The target is muconolactone Delta-isomerase from Pseudomonadota.

Target sequence: MLFMVRIKVELPGDMEPAQVKALGDAEADRAIELVQAGRMRKVWRIVGERANFSIWEADSLEDFHADICSLPLHPWMTVDVTPMIEHPATQAYEDRVGPFPTI

Starting minibinder and first reference: MSEEEEAERIRRAKEDIKRRARAALARAKGGSGVAREERRALESILERVDDLVDSSLASASIMLNVIAKQLEQYEQ

The two are predicted to dock like this:
């Protein structure tokens, strides 16, 4: 199952800088784990915001929910999820031309 | 706290999580969809502990606290 995810992070203004750094490092470490497991396929910085668009893959809604909740910054996130399937144009291109171009 | 003491605390936290997850797995027997889901979640927790990516002891500590919180859903 594929998901387009938009995540925005809002930390309390009074959070200690050392804690902000430790949480950010843990978030990056967790993201690395998810990428290596094939569960986060791509992630982009939304320019000008502490936010991202990311493509996620999971075998179930329960697995996907657990993956999102496993992010160290989850308590401070707004998460928007759009479920996706392959578009017929992708299959048509691959049938008639070749592998779909990658980003 | 010394780096050596913190690393030992993290090692013990990993062992504690694995012991608790295995105990919960032993209780999650049965053929129901709920029981199967629970076993899959607990197996994922065991893998995450073994394959933990950590850039620092502070990161590892945070990651293990998140795992422990998720594990609590399947205990008792």
């Amino acid at each position: 199952m594929l998901f387009m995810v938009r995540i925005k992070v809002e930390l309390p203004g009074d959070m200690e800088p050392a804690q902000v750094k430790a949480l950010g490092d843990a978030e990056a470490d967790r993201a690395i784990e998810l990428v290596q497991a094939g569960r986060m396929r791509k992630v982009w910085r939304i320019v000008g915001e502490r936010a991202n668009f990311s493509i996620w893959e999971a075998d179930s809604l329960e697995d996907f929910h657990a993956d999102i909740c496993s992010l160290p910054l989850h308590p401070w996130m707004t998460v928007d999820v759009t479920p996706m399937i392959e578009h017929p144009a992708t299959q048509a291109y691959e049938d008639r031309v070749g592998p779909f171009p990658t980003i | 706290m010394s780096e050596e003491e913190e690393a030992e605390r993290i090692r013990r936290a990993k062992e504690d999580i694995k012991r608790r997850a295995r105990a919960a797995l032993a209780r999650a027997k049965g053929g129901s969809g709920v029981a199967r889901e629970e076993r899959r979640a607990l197996e994922s927790i065991l893998e995450r502990v073994d394959d933990l990516v950590d850039s620092s002891l502070a990161s590892a500590s945070i990651m293990l606290n998140v795992i422990a919180k998720q594990l609590e859903q399947y205990e008792q």

All structures and binding outcomes here are computational predictions, and none has been measured.

## Mutant 1

The binder receives lysine in place of Arg40 and glycine in place of Ser55. Arg40 hydrogen-bonds to target Ser60 and forms a salt bridge with target Asp63, while Ser55 hydrogen-bonds to target Asp29 through backbone and side chain. Predicted binding is reduced, and no reliable pose emerges. Losing the serine hydroxyl may matter, though the shorter lysine could also contribute.

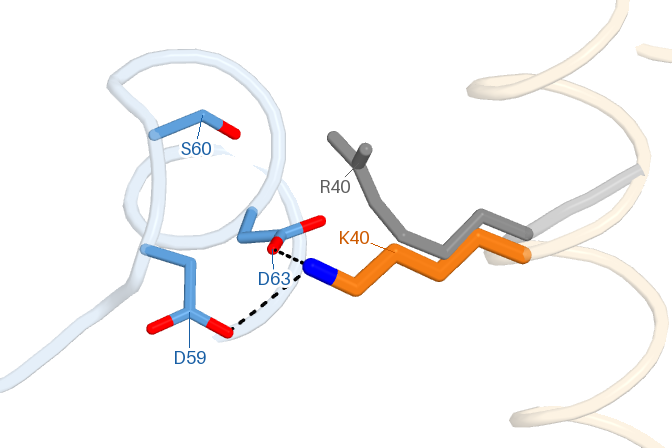
Lysine (orange) in place of Arg40 (gray), with target Asp59, Ser60 and Asp63 in blue. In every panel, a dashed line is a polar contact in that particular model; a bond that most other predictions lack is treated as absent in the text.

## Mutant 2

Helix 3 takes leucine in place of Ile62 and tyrosine in place of Met63. Ile62 rests against target Ala22, Leu23, Ala26 and Pro72, and Met63 against target Ala26, Asp29 and Arg30. The modelled interface deteriorates sharply. The binder's placement becomes uncertain, perhaps because altered branching or a rigid ring fits this surface poorly.

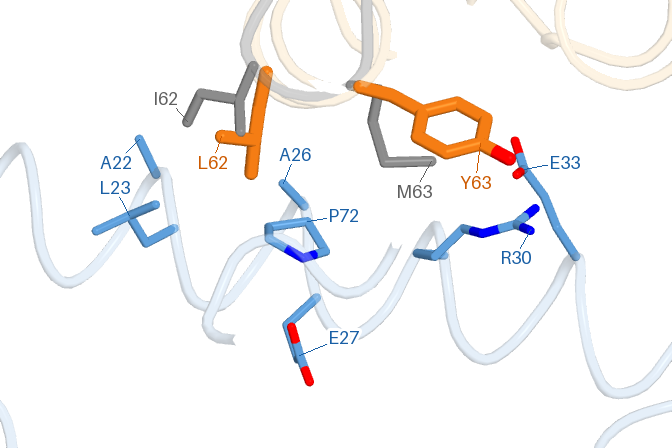
Binder Leu62 and Tyr63 overlaid on the reference pose, near target Leu23, Ala26, Arg30 and Pro72.

## Mutant 3

Aspartate in place of Ser59 accompanies histidine in place of Gln70. Ser59 touches target Asp25 and Ala26 and hydrogen-bonds to Asp29; Gln70 touches target Ser70 and hydrogen-bonds to the backbone of target Ala66. Predicted affinity decreases greatly. No dependable complex results, and repulsion between the new carboxylate and the target aspartates is a plausible cause.

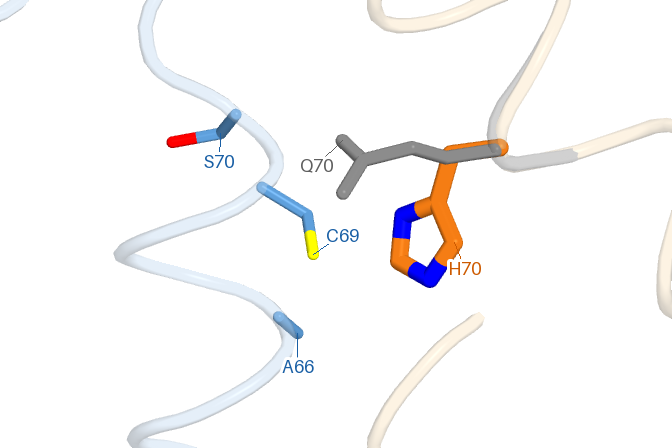
Binder His70 on the reference pose, with target Ala66, Cys69 and Ser70.

## Mutant 4

Helix 2 carries serine in place of Asp51, which only grazes target Glu33. Predicted binding is improved, and this mutant becomes the reference. Serine makes equally slight contact, so the gain may come from removing a negative charge near an acidic surface.

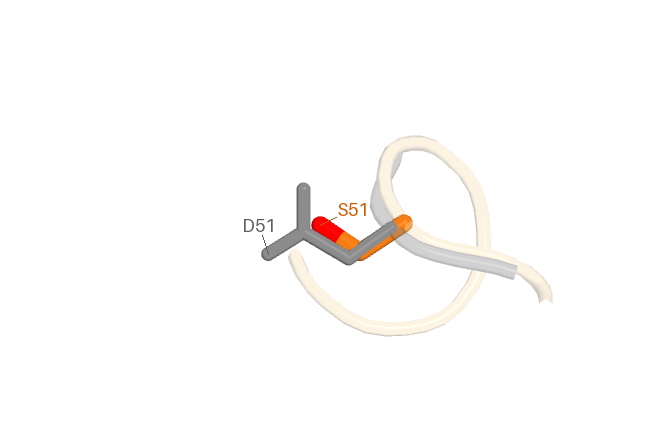
Serine in place of Asp51, with no target residue close enough to draw.

## Mutant 5

Histidine stands in place of Val53, and threonine in place of Gln70, the partner of target Ala66. From the binder's loop, Val53 nestles against target Asp29, Ile32 and Glu33, its backbone hydrogen-bonding to Glu33. The mutant scores far below the reference and cannot be placed reliably. Histidine may crowd the valine site, or threonine may fall short of the target backbone.

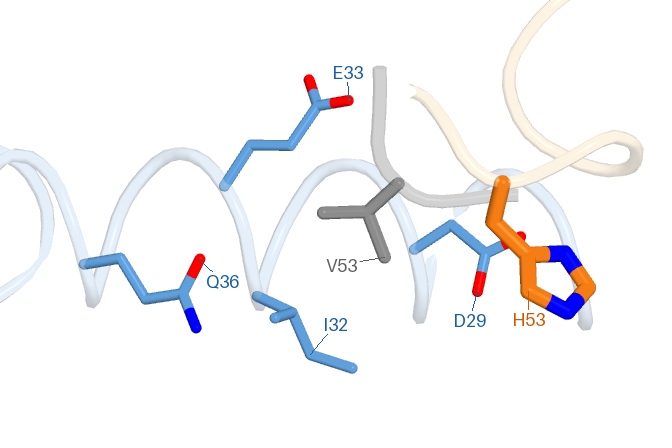
Binder His53 on the reference pose, with target Asp29, Ile32, Glu33 and Gln36.

## Mutant 6

Asparagine in place of Val53 changes only the residue facing target Asp29, Ile32 and Glu33. The replacement is predicted to be highly damaging, leaving the pose unresolved. Asparagine is close to valine in size, which suggests that the site needs valine's nonpolar, branched character.

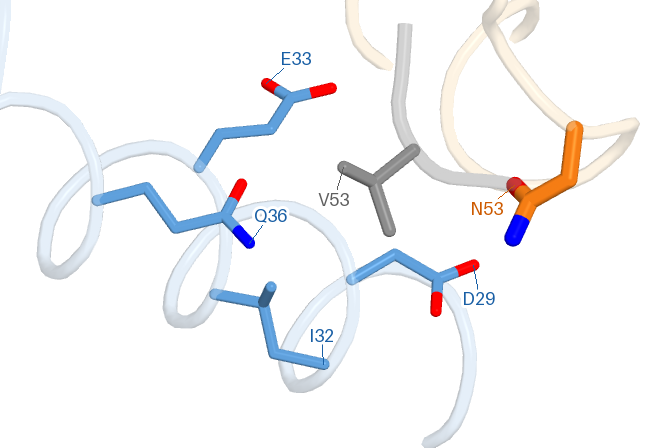
Binder Asn53 on the reference pose, with target Asp29, Ile32, Glu33 and Gln36.

## Mutant 7

This mutant has tyrosine in place of Asp54 and histidine in place of Ser59. Asp54 skims target Asp29, whereas Ser59 hydrogen-bonds to it. Predicted binding is greatly reduced, and the new contacts are uncertain. As with mutant 3, position 59 may have too little room for a larger side chain.

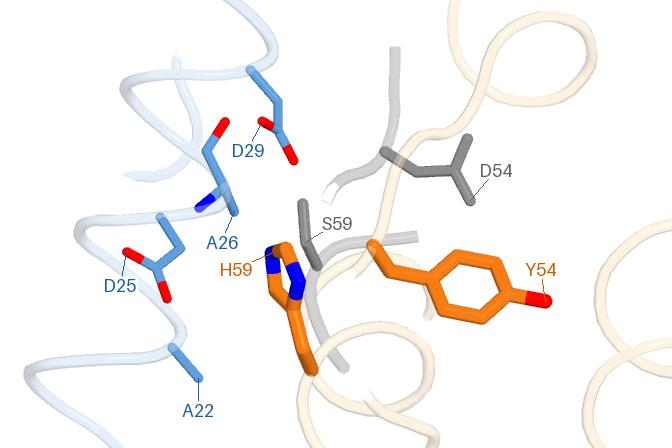
Binder Tyr54 and His59, with target Ala22, Asp25, Ala26 and Asp29.

## Mutant 8

The loop takes arginine in place of Leu52, which brushes target Glu33, and tryptophan in place of Val53, which meets target Ile32 and its neighbours. The modelled interface deteriorates severely, with no settled pose. An indole probably overfills the valine site, although arginine may share responsibility.

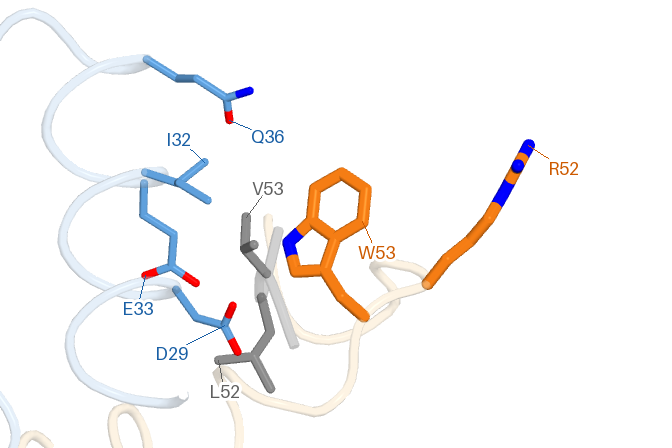
Binder Arg52 and Trp53 on the reference pose, with target Asp29, Ile32, Glu33 and Gln36.

## Mutant 9

Glutamine in place of Val53 and tryptophan in place of Met63 alter residues that both lie against target Asp29. Predicted affinity decreases steeply, and no trustworthy pose remains. Glutamine's polarity or tryptophan's bulk could each explain the loss.

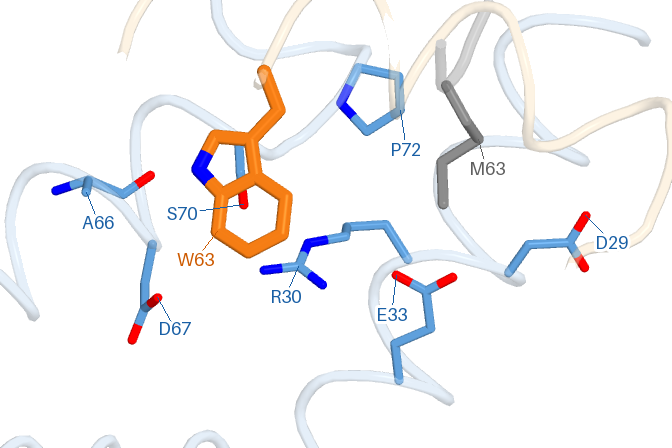
Binder Trp63 on the reference pose, with target residues including Asp29, Arg30, Glu33 and Ser70.

## Mutant 10

Tryptophan in place of Leu52 joins leucine in place of Val66. Leu52 lightly contacts target Glu33, and Val66 sits against target Ser70. This pair scores far below the reference. Its binding geometry is unclear; both side chains grow, so either may disturb the fit.

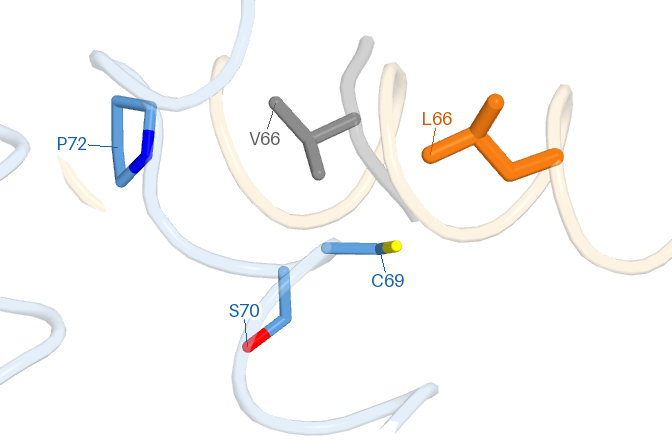
Binder Leu66 on the reference pose, with target Cys69, Ser70 and Pro72.

## Mutant 11

Here the binder has arginine in place of Asp54, at the fringe of target Asp29, and serine in place of Gln70, which reaches target Ala66 and Ser70. Predicted binding is reduced. Arg54 still only skims Asp29, while the new serine keeps no consistent target contact. It is probably too short to reproduce glutamine's hydrogen bond.

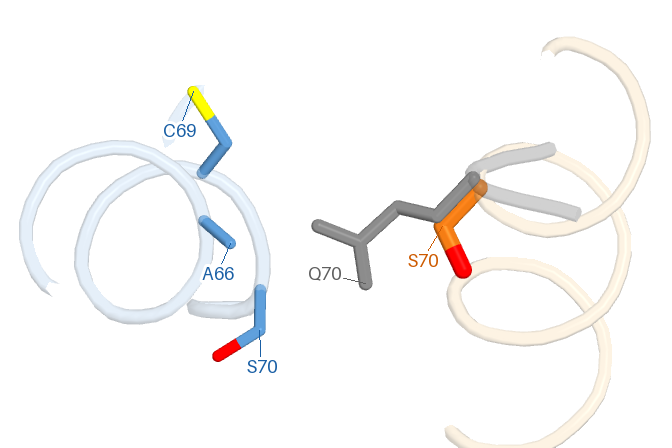
Serine in place of Gln70, with target Ala66, Cys69 and Ser70.

## Mutant 12

The sole replacement is arginine in place of Ser55, a hydrogen-bonding partner of target Asp29. Predicted affinity decreases sharply, and the binder finds no convincing position. Although opposite charges attract, Asp29 seems to depend on the close geometry that a small hydroxyl side chain allows.

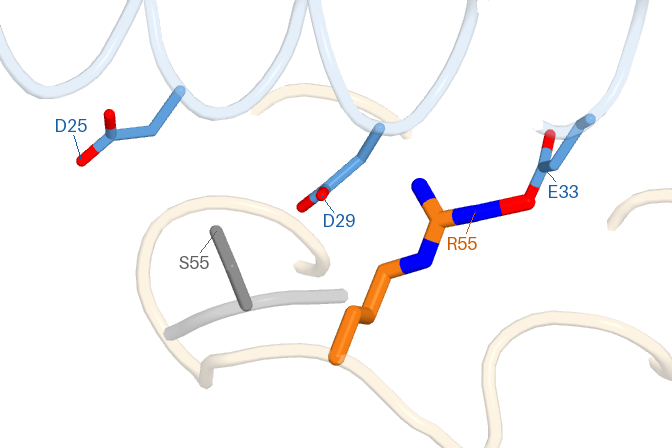
Arginine in place of Ser55, with target Asp25, Asp29 and Glu33.

## Mutant 13

Helix 3 receives aspartate in place of Ala58, which just reaches target Ala22, and asparagine in place of Gln70, which bonds to target Ala66. The combination is predicted to be very damaging and yields no reliable complex. The shorter amide may miss its partner, and aspartate adds negative charge near an acidic target helix.

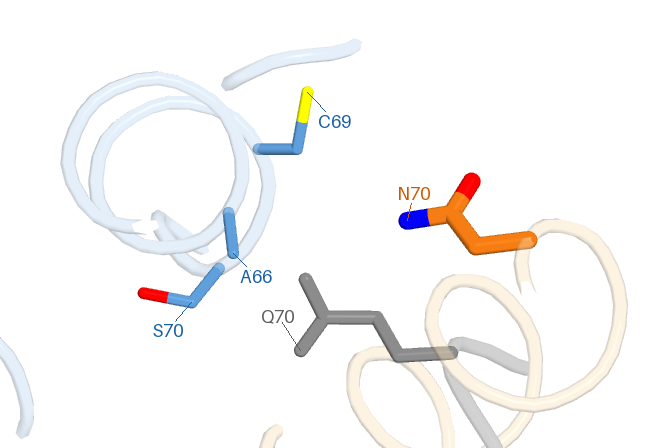
Binder Asn70 on the reference pose, with target Ala66, Cys69 and Ser70.

## Mutant 14

Serine in place of Asp54 comes with lysine in place of Ile62. Asp54 hardly contacts target Asp29, but Ile62 covers target Ala22, Leu23, Ala26 and Pro72. Predicted binding is much reduced, with the pose in doubt. Placing a charge on that nonpolar patch is the likelier cause.

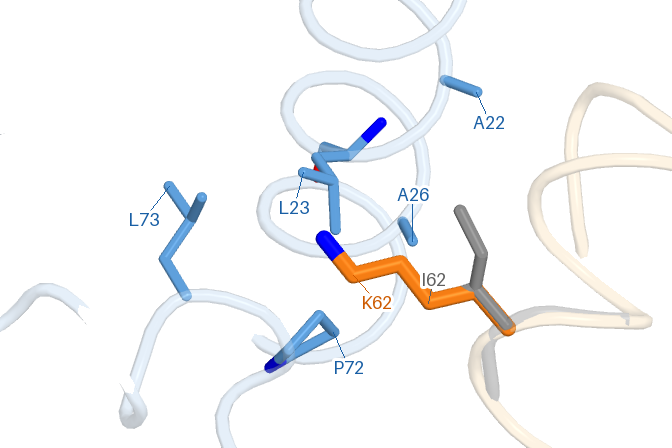
Binder Lys62 on the reference pose, with target Ala22, Leu23, Ala26, Pro72 and Leu73.

## Mutant 15

Serine appears in place of both Glu37 and Asp54. Glu37 lies against the like-charged target Glu62, and Asp54 grazes target Asp29. The modelled interface improves, making this the new reference. Each serine touches the same target neighbour only lightly, so reduced repulsion is a reasonable explanation, though neither replacement can be credited alone.

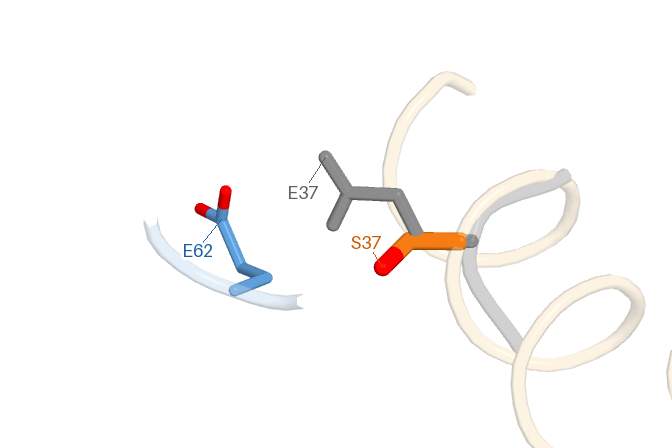
Serine in place of Glu37, with target Glu62.

## Mutant 16

Phenylalanine in place of Arg48 is paired with arginine in place of Leu52. Arg48 leans on target Arg30 despite their shared charge, and Leu52 brushes target Glu33. The mutant scores far below the reference and lacks a credible pose. Any relief of repulsion is apparently outweighed, perhaps by lost packing or a disturbed loop.

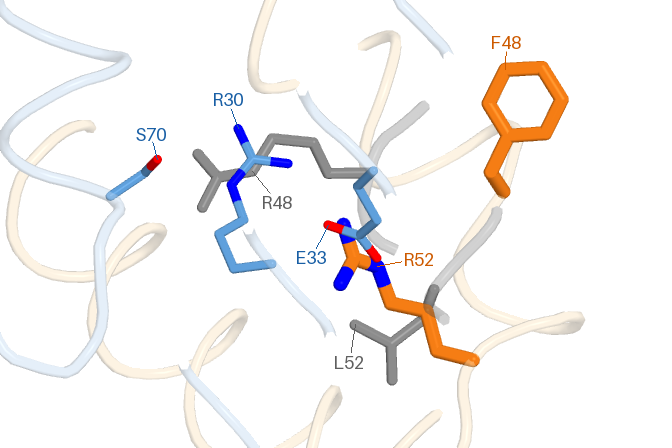
Binder Phe48 and Arg52 on the reference pose, with target Arg30, Glu33 and Ser70.

## Mutant 17

The loop carries histidine in place of Leu52, whose contact with target Glu33 is marginal. Predicted affinity decreases greatly, and the new contacts cannot be assigned. Leucine's target contacts do not explain this; it may instead support the loop's shape, which could also bear on mutants 8, 10 and 16.

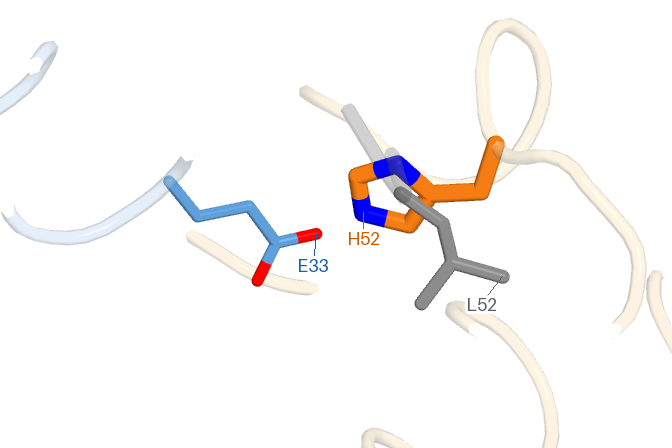
Binder His52 on the reference pose, with target Glu33.

## What the target favors

The best design is mutant 15, with serine in place of Glu37, Asp51 and Asp54. It scores far above the start, and its interface is modelled with confidence.

Final sequence: MSEEEEAERIRRAKEDIKRRARAALARAKGGSGVARSERRALESILERVDSLVSSSLASASIMLNVIAKQLEQYEQ

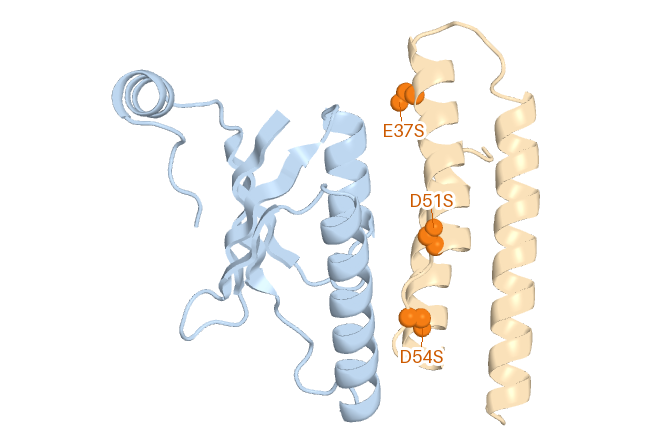
The final complex, with the target pale blue, the binder pale orange and side chains that differ from the start as orange spheres.

The binder's loop and helix 3 carry most of the modelled interface. The predictions favor compact, nonpolar Val53 against target Ile32, small hydroxyl side chains at 55 and 59 for target Asp29, and aliphatic Ile62 on the patch around target Leu23 and Pro72. They also favor keeping flexible Met63, compact Val66 and Gln70, whose long amide reaches the backbone of target Ala66, along with Arg48 and Leu52. Single replacements support these preferences only at 52, 53 and 55; the rest are inferred from pairs.

At the rim, the predictions favor small neutral residues over carboxylates facing target Asp29, Glu33 and Glu62. They argue against enlarging closely fitted side chains, putting polarity or charge at nonpolar contacts, and shortening the side chain at binder position 70.